Student: A phenylalanine stands out at one end of a site otherwise rich in small and aliphatic side chains. The target is a helix-turn-helix domain-containing protein from Selenomonadaceae, and the design is a 72-residue minibinder.

Target sequence: MISKRIKELRTEKNLTQKELANLLSLTPKMISFYELGQRTPPSDIILKLAEIFNVSTDYLLGRESDEYDKLSNENLPKLNKKDKKDISKILDALVNDLAGKEAVAFYNGDEELDDETRALIAQSLKVSAVIAKQKAKEKFTPKKYKKNDNE

Starting binder: SKEIEIEKKVIKTYEEILARLMNMIEKLEKEIKESPKNRKKKKKKLIFLKPLYEDAREQLIQLKISFIENNQ

Here is the predicted structure of the unmutated complex.
Amino acid sequence: MISKRIKELRTEKNLTQKELANLLSLTPKMISFYELGQRTPPSDIILKLAEIFNVSTDYLLGRESDEYDKLSNENLPKLNKKDKKDISKILDALVNDLAGKEAVAFYNGDEELDDETRALIAQSLKVSAVIAKQKAKEKFTPKKYKKNDNE
Amino acid sequence: SKEIEIEKKVIKTYEEILARLMNMIEKLEKEIKESPKNRKKKKKKLIFLKPLYEDAREQLIQLKISFIENNQ
């Protein structure tokens, strides 16, 4: 479970196993063991992975408290991995890519937007994106199967 | 006061984010109208982005209402 998530996140960041190993002060072989599920990363490595990939340790561990699933409406279609990637991608485009030059208009005024205020805005948009994705999936449910789900 | 200025900055920032999302939606609508290339994929993306915009706009409205009520 964590093994698949490590490989997925590494690949998304265009890192080789060697490059990730260097960031963690490990060998590439040890990264391979973690990604194949042959060894479980210790807690300090899990914390470093969460930091490098900018995700929660709960996400890495695959706990039921996955934030998108917690935010989901149980009466709407469940989110799959692709849906969660789509949500993260739009949130990055709207909020996280506001650093640097593209964020100049975002920080217009006397002060930069603090991390807590940015997190509140991002959380609000995250809730909206989760529900919007679920509603989009509902539109693509074949009607002959939808009748059984809604009765 | 300083709290009021922070709240105004949050509202303004949220408005800028919504404007970016609307621009993305309008760009996709223009591309769909002008070219058949990837039309299905772009329409599917709009089915996600439009409800996102509507819900986020509603949340901004509630934030503005709360701001007015707290500062009267």
């Amino acid at each position: 479970m964590i093994s698949k998530r490590i490989k997925e996140l590494r690949t998304e960041k265009n890192l080789t196993q060697k490059e990730l190993a260097n960031l963690l002060s490990l060998t590439p072989k040890m990264i391979s063991f973690y990604e194949l599920g042959q060894r479980t990363p210790p807690s300090d490595i899990i914390l470093k992975l969460a930091e490098i990939f900018n995700v929660s340790t709960d996400y890495l561990l695959g706990r039921e408290s996955d934030e998108y699933d917690k935010l989901s409406n149980e009466n709407l279609p469940k989110l799959n991995k692709k849906d969660k990637k789509d949500i993260s991608k739009i949130l990055d485009a709207l909020v996280n890519d506001l650093a640097g030059k593209e964020a100049v208009a975002f920080y217009n005024g006397d002060e930069e937007l603090d991390d807590e205020t940015r997190a509140l805005i991002a959380q609000s948009l995250k809730v909206s994106a989760v529900i919007a994705k679920q509603k989009a999936k509902e539109k693509f449910t074949p009607k002959k199967y939808k009748k059984n789900d809604n009765e | 006061s300083k709290e009021i200025e922070i709240e105004k900055k949050v509202i303004k920032t949220y408005e800028e984010i919504l404007a970016r999302l609307m621009n993305m939606i309008e760009k996709l609508e223009k591309e769909i109208k002008e070219s058949p290339k990837n039309r299905k994929k772009k329409k599917k993306k709009l089915i996600f982005l439009k409800p996102l915009y509507e819900d986020a706009r509603e949340q901004l409205i509630q934030l503005k209402i709360s701001f007015i009520e707290n500062n009267q």

Tutor: That is the target's F140. Two binder helices lie against this mostly helical site. Nothing here is measured: structures and effects on binding alike are computed.

Student: What does the binder edit K9Y do?

Tutor: It is predicted to be strongly deleterious. K9, in the first helix, rests against the target's E111 and hydrogen-bonds to its backbone. A rigid ring may suit this acidic loop poorly, but the candidate has no reliable pose to confirm that.

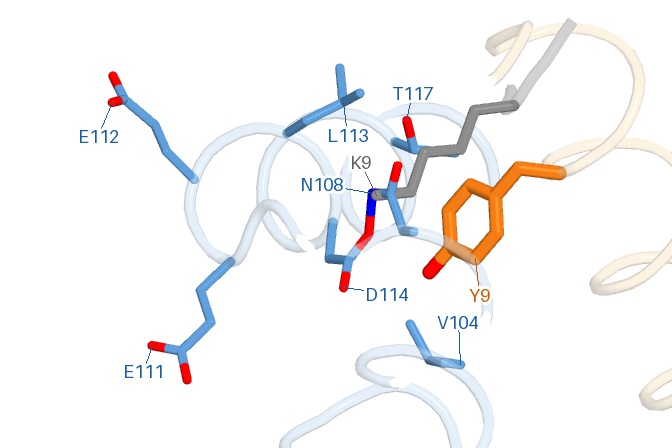
K9Y near the target's E111 and E112, with the old side chain gray, the new one orange and target residues blue. Throughout, dashed lines are the polar contacts of just the one model drawn; some don't hold up in repeat predictions, and the text doesn't count them.

Student: And F48V with D55V?

Tutor: Expect a large loss of affinity. In the second helix, F48 nestles among the target's I87, I90, A129, A132 and K133, while D55 hydrogen-bonds to its S128. Valine can neither fill the ring's space nor make that bond. With the pose uncertain, either edit could be responsible.

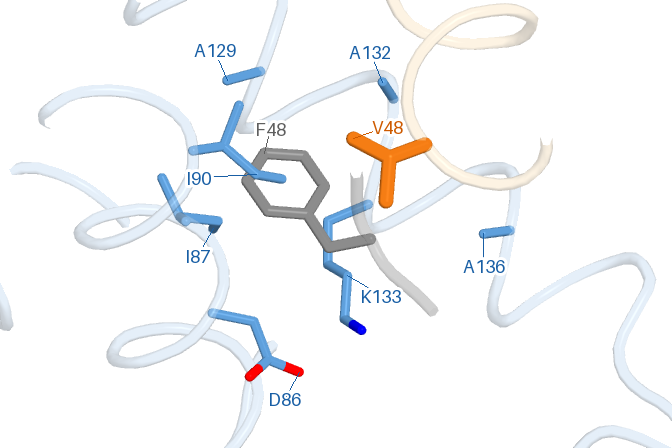
F48V amid the target's I87, I90, A129 and K133.

Student: What about L52G with Q59E?

Tutor: This candidate is predicted to bind far worse, and finds no convincing pose. L52 covers the target's I90, S128 and A129, and Q59 hydrogen-bonds to its S124 and S128. Glycine removes a hydrophobic side chain and tends to loosen helices, while glutamate cannot donate hydrogen bonds as glutamine does. Both could contribute.

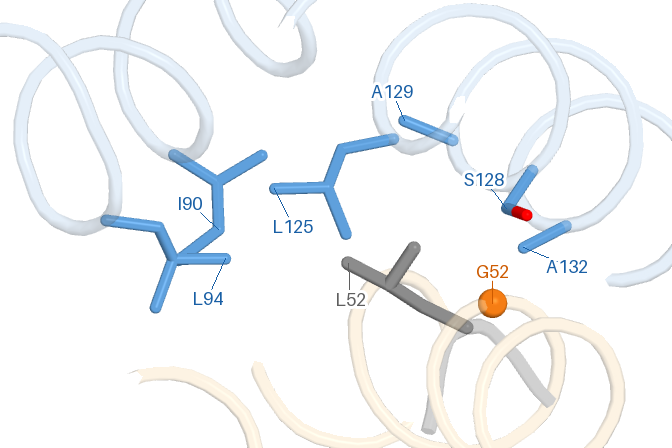
L52G laid onto the earlier design's pose, near the target's I90, S128 and A129.

Student: L21F with K44Y?

Tutor: The pair is inferior by the score. L21 touches the target's L94, and K44 lies against its F140. Both edits bring in bulky rings, but without a dependable pose I cannot say how either fits.

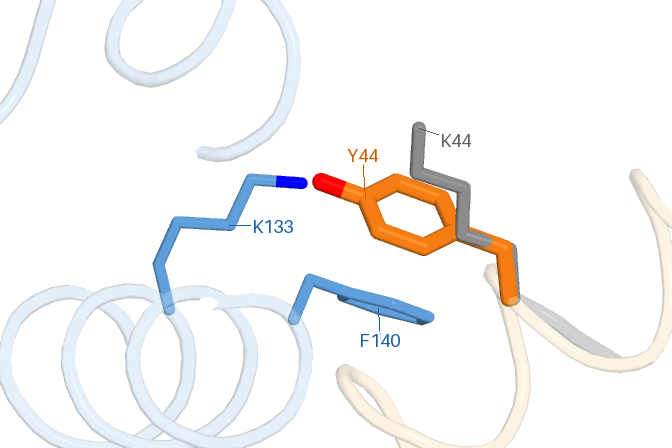
K44Y laid onto the earlier design's pose, beside the target's K133 and F140.

Student: How do Y14F and E16K fare?

Tutor: Together they are predicted to be neutral. Y14 contacts the target's I121, S124 and L125, hydrogen-bonding to S124; phenylalanine keeps only L125. Neither residue at 16 has a steady partner. The binder's Q59 gains a bond to the S124 backbone, perhaps compensating, while its P51 leaves the target's A132. The starting design remains the incumbent.

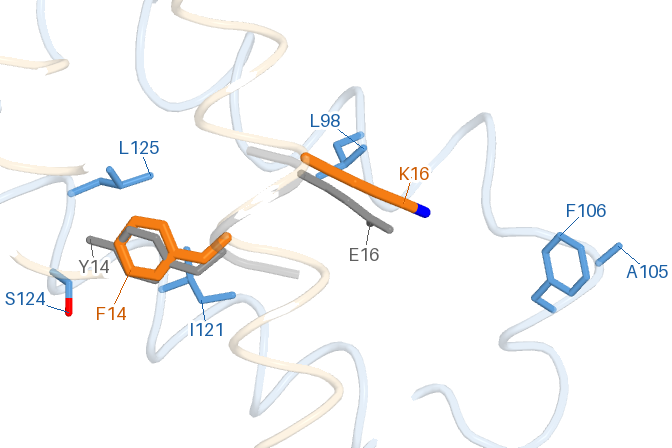
Y14F and E16K, with the target's L98, I121, S124 and L125.

Student: K2R with L21M?

Tutor: That is expected to hurt. K2 only grazes the target's E111, and arginine has no lasting contact. Methionine still touches the target's L94, and the binder's K9 gains a bond to the backbone of E112. These contacts don't explain the decline, though leucine's shape may fit better at 21.

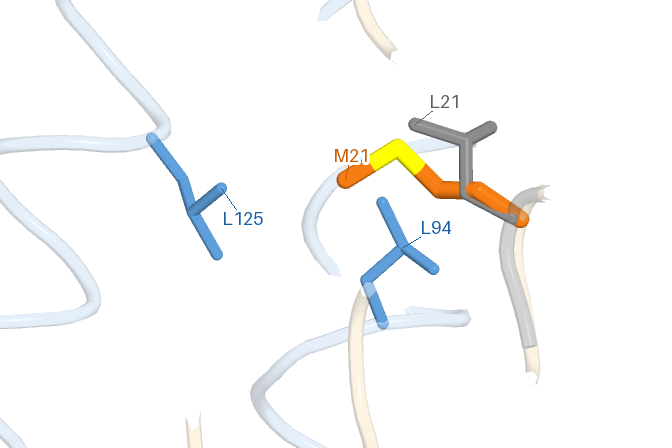
L21M beside the target's L94 and L125.

Student: What happens with R20Q and F48I?

Tutor: They are expected to reduce affinity sharply, and the pose is unreliable. R20 lies against the target's L98, and glutamine is shorter and uncharged. Isoleucine, like valine, is smaller than F48 and branched near the backbone. The ring may well matter, although neither candidate changes it alone.

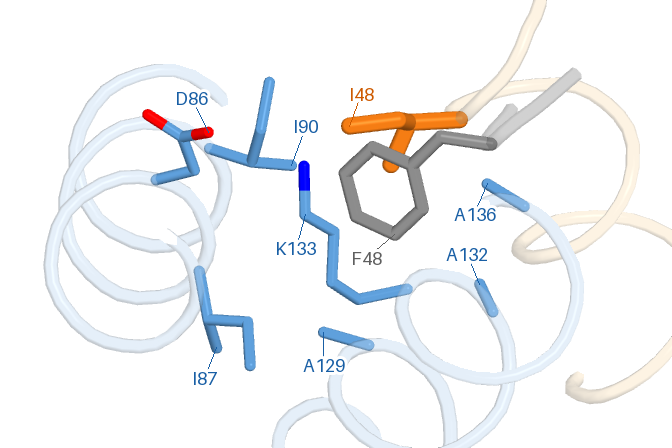
F48I among the target's I87, I90, A129 and A132.

Student: K2N with L52Y?

Tutor: It is far inferior by the score, with no trustworthy pose. K2 is peripheral, so I suspect position 52, where tyrosine may crowd the target's I90 and A129. Given the glycine candidate too, a medium hydrophobic side chain looks suitable, but that is inference from paired edits.

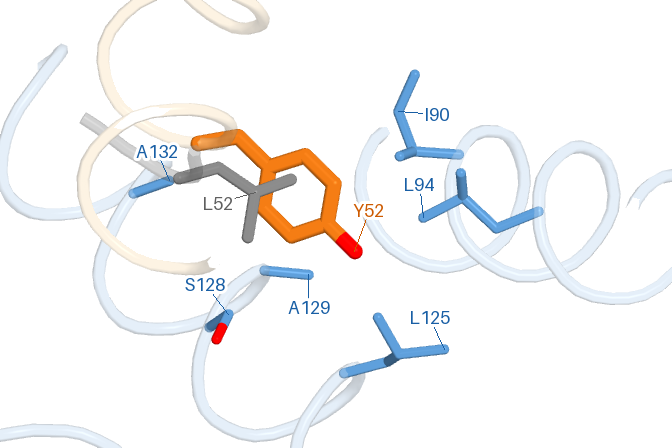
L52Y near the target's I90, S128 and A129.

Student: And P51N?

Tutor: This edit is predicted to be beneficial. P51 touches the target's A132; asparagine keeps that contact and adds a hydrogen bond to its backbone. Removing a proline may also steady the second helix. Although the binder's V10 loses the target's T117, this becomes the incumbent.

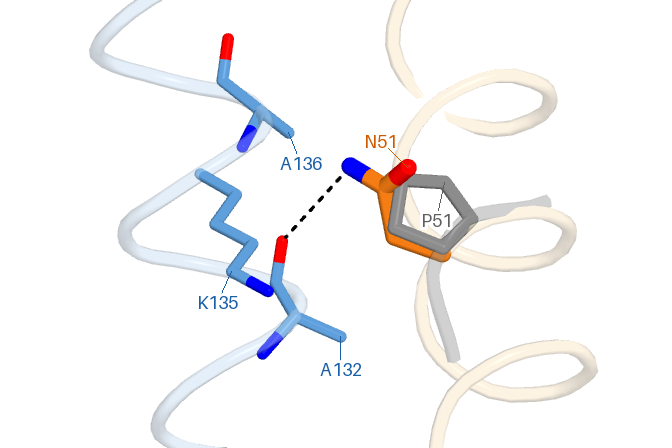
P51N beside the target's A132, K135 and A136.

Student: What does I47A do on that background?

Tutor: Little change in affinity is expected. I47 spans the target's A136, K139 and F140, whereas alanine reaches only F140. The extra bulk seems dispensable, but the incumbent stays.

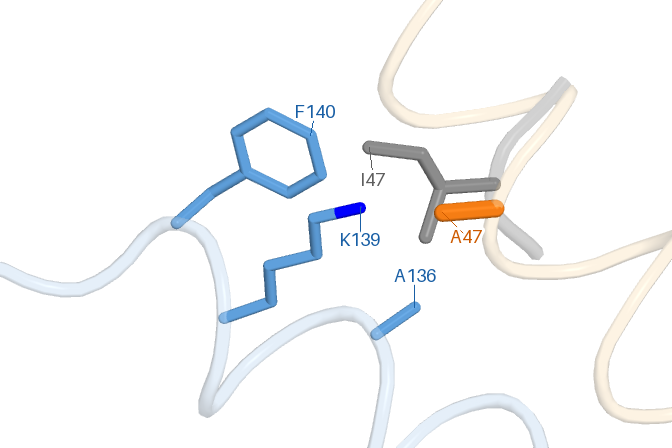
I47A facing the target's A136, K139 and F140.

Student: And I47N?

Tutor: It is predicted to bind worse. Asparagine merely brushes the target's A136 and loses K139 and F140. Since alanine is tolerated, losing F140 may be what counts.

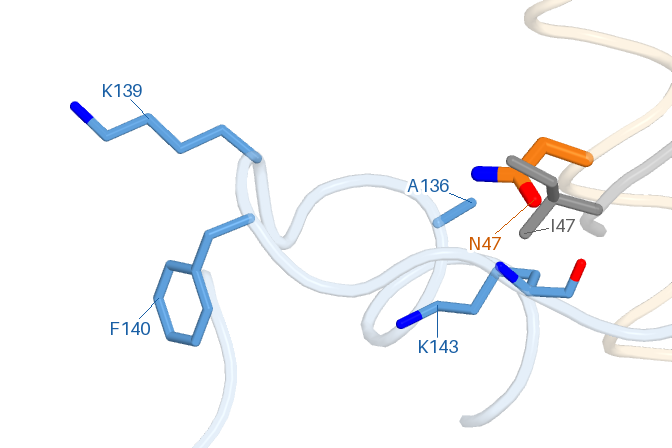
I47N near the target's A136, K139 and F140.

Student: I17F with R20K?

Tutor: The pair is expected to hurt badly, leaving no credible pose. In the incumbent, I17 fits among the target's L94, L98 and L125. R20 touches its L94, hydrogen-bonds to the A93 backbone and forms a salt bridge with D97. A ring might overfill the leucine cluster, and lysine keeps the charge but lacks arginine's branched bonding group. Their shares are unknown.

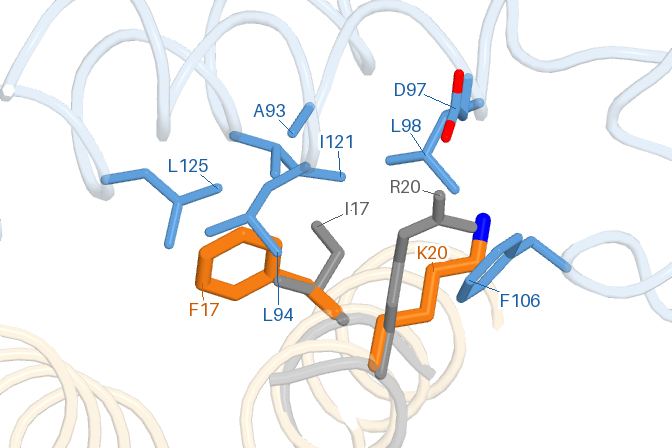
I17F and R20K laid onto the earlier design's pose, near the target's A93, L94, D97 and L125.

Student: What about Q59F?

Tutor: The prediction is neutral, so it is not kept. Phenylalanine trades hydrogen bonds with the target's S124 and S128 for packing against S124, and the binder's T13 picks up the target's F106. Those bonds appear replaceable.

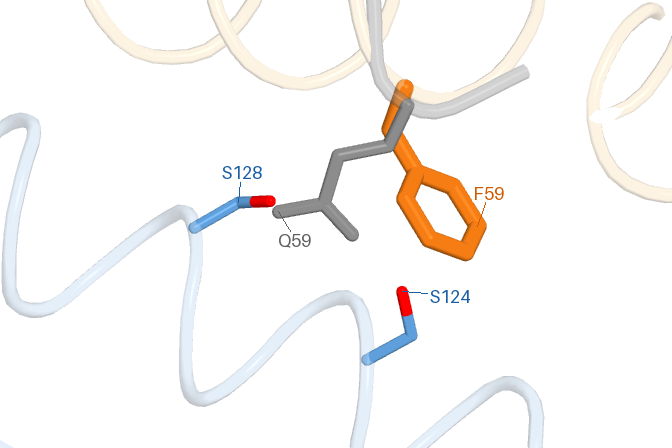
Q59F beside the target's S124 and S128.

Student: I47S with A56V?

Tutor: This candidate is superior by the score and becomes the incumbent. Serine, like alanine, keeps the target's F140 while giving up A136 and K139. Valine at 56 only skims the target's L125 and S128, as alanine does. The binder's T13 loses the target's L113, and its Y14 loses packing on S124 and L125. The contacts don't account for the gain, and neither edit is isolated.

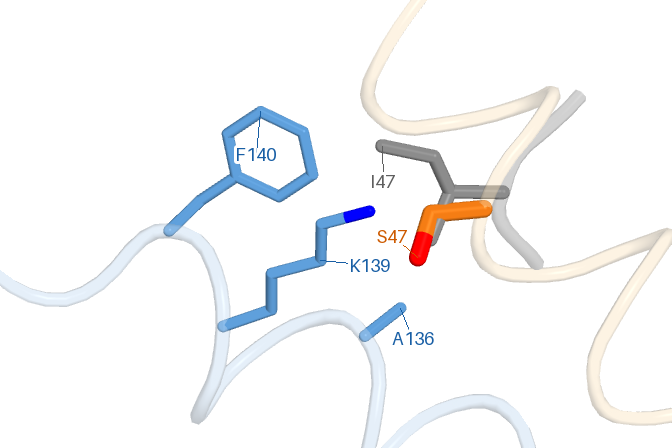
I47S facing the target's A136, K139 and F140.

Student: I6Q with K44Y?

Tutor: They are expected to enhance affinity, and both are carried forward. I6 hardly reaches the target's L113 and T117, but glutamine hydrogen-bonds to T117. Where K44 meets only the target's F140, tyrosine lies along K133, A136, K137 and F140, and hydrogen-bonds to D83. Its ring offers a broad nonpolar face and its hydroxyl suits the acid. The binder's T13 also regains L113. K44Y is also in the inferior candidate with L21F, so that partner or the different background may explain the contrast; tyrosine alone cannot be credited.

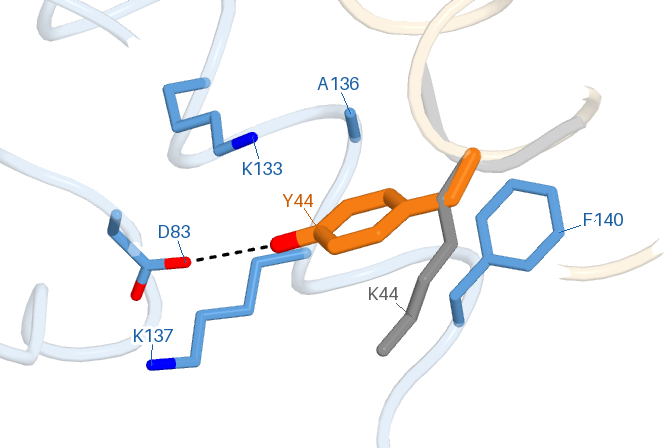
K44Y among the target's D83, K133, A136, K137 and F140.

Student: How does K9L compare?

Tutor: It is predicted to bind about as well, and the incumbent stands. K9 now just skims the target's E112 and L113, while leucine settles against both and E111. The binder's E5 also meets E111, but its Q6 swaps the T117 bond for one to the E112 backbone. Gains and losses may cancel.

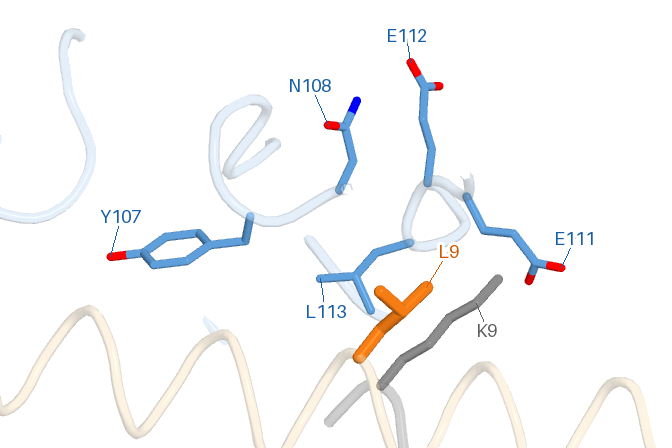
K9L beside the target's E111, E112 and L113.

Student: D55L?

Tutor: It is expected neither to help nor to hurt, and is set aside. Leucine gives up the hydrogen bond to the target's S128, keeps touching it, and reaches I131 and A132. Hydrophobic contact apparently substitutes for the bond.

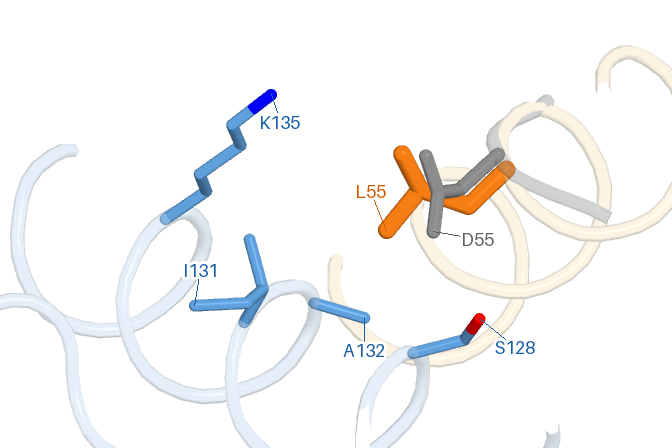
D55L against the target's S128, I131 and A132.

Student: And D55L with K2H?

Tutor: The score is about level with the incumbent's. Leucine makes the same contacts, and position 2 has no steady partner before or after. The binder's S47 gains the target's A136, while its Q6 loses the T117 bond. Neither edit is kept.

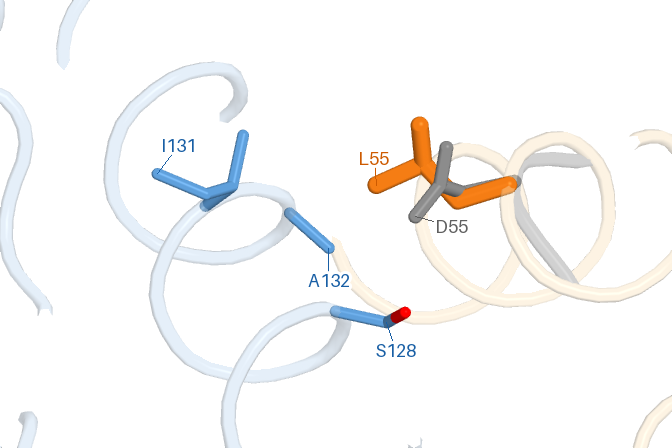
D55L beside the target's S128, I131 and A132.

Student: Which design is best overall?

Tutor: The one carrying I6Q, K44Y, I47S, P51N and A56V. It is predicted to bind far better than the start, with a confidently modelled interface.

Final binder: SKEIEQEKKVIKTYEEILARLMNMIEKLEKEIKESPKNRKKKKYKLSFLKNLYEDVREQLIQLKISFIENNQ

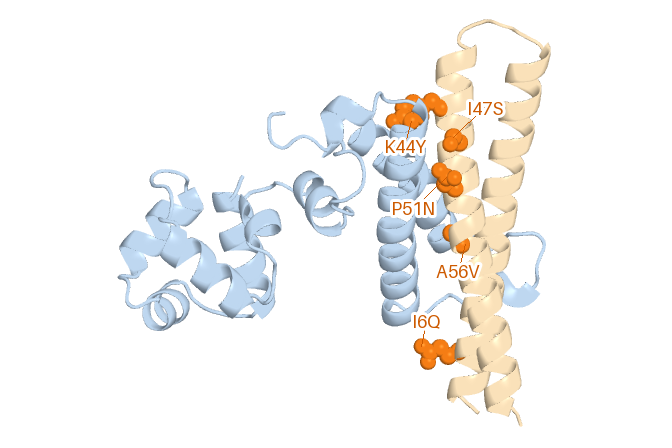
The final complex, with the target pale blue, the binder pale orange and side chains that differ from the start as orange spheres.

Student: So what does this target want from a binder?

Tutor: The predictions favor a closely fitted hydrophobic core: an aromatic F48 against the target's I87, I90 and A129, with aliphatic L52 by its A129, and I17 and L21 by its L94. They also favor keeping R20 opposite the target's D97. All this rests on contacts and paired edits.

Around that core, the clearest gain is binder N51, bonding to the target's A132 backbone. The best design also has Y44 between the target's D83 and F140, a small residue at 47 touching F140, and Q6 bonding to T117. Binder positions 55 and 59 accept either their original polar residues or, respectively, leucine and phenylalanine.

The predictions argue against tyrosine at 9 and asparagine at 47 and, less certainly, against shrinking F48, putting glycine or tyrosine at 52, enlarging I17, or replacing R20 or L21.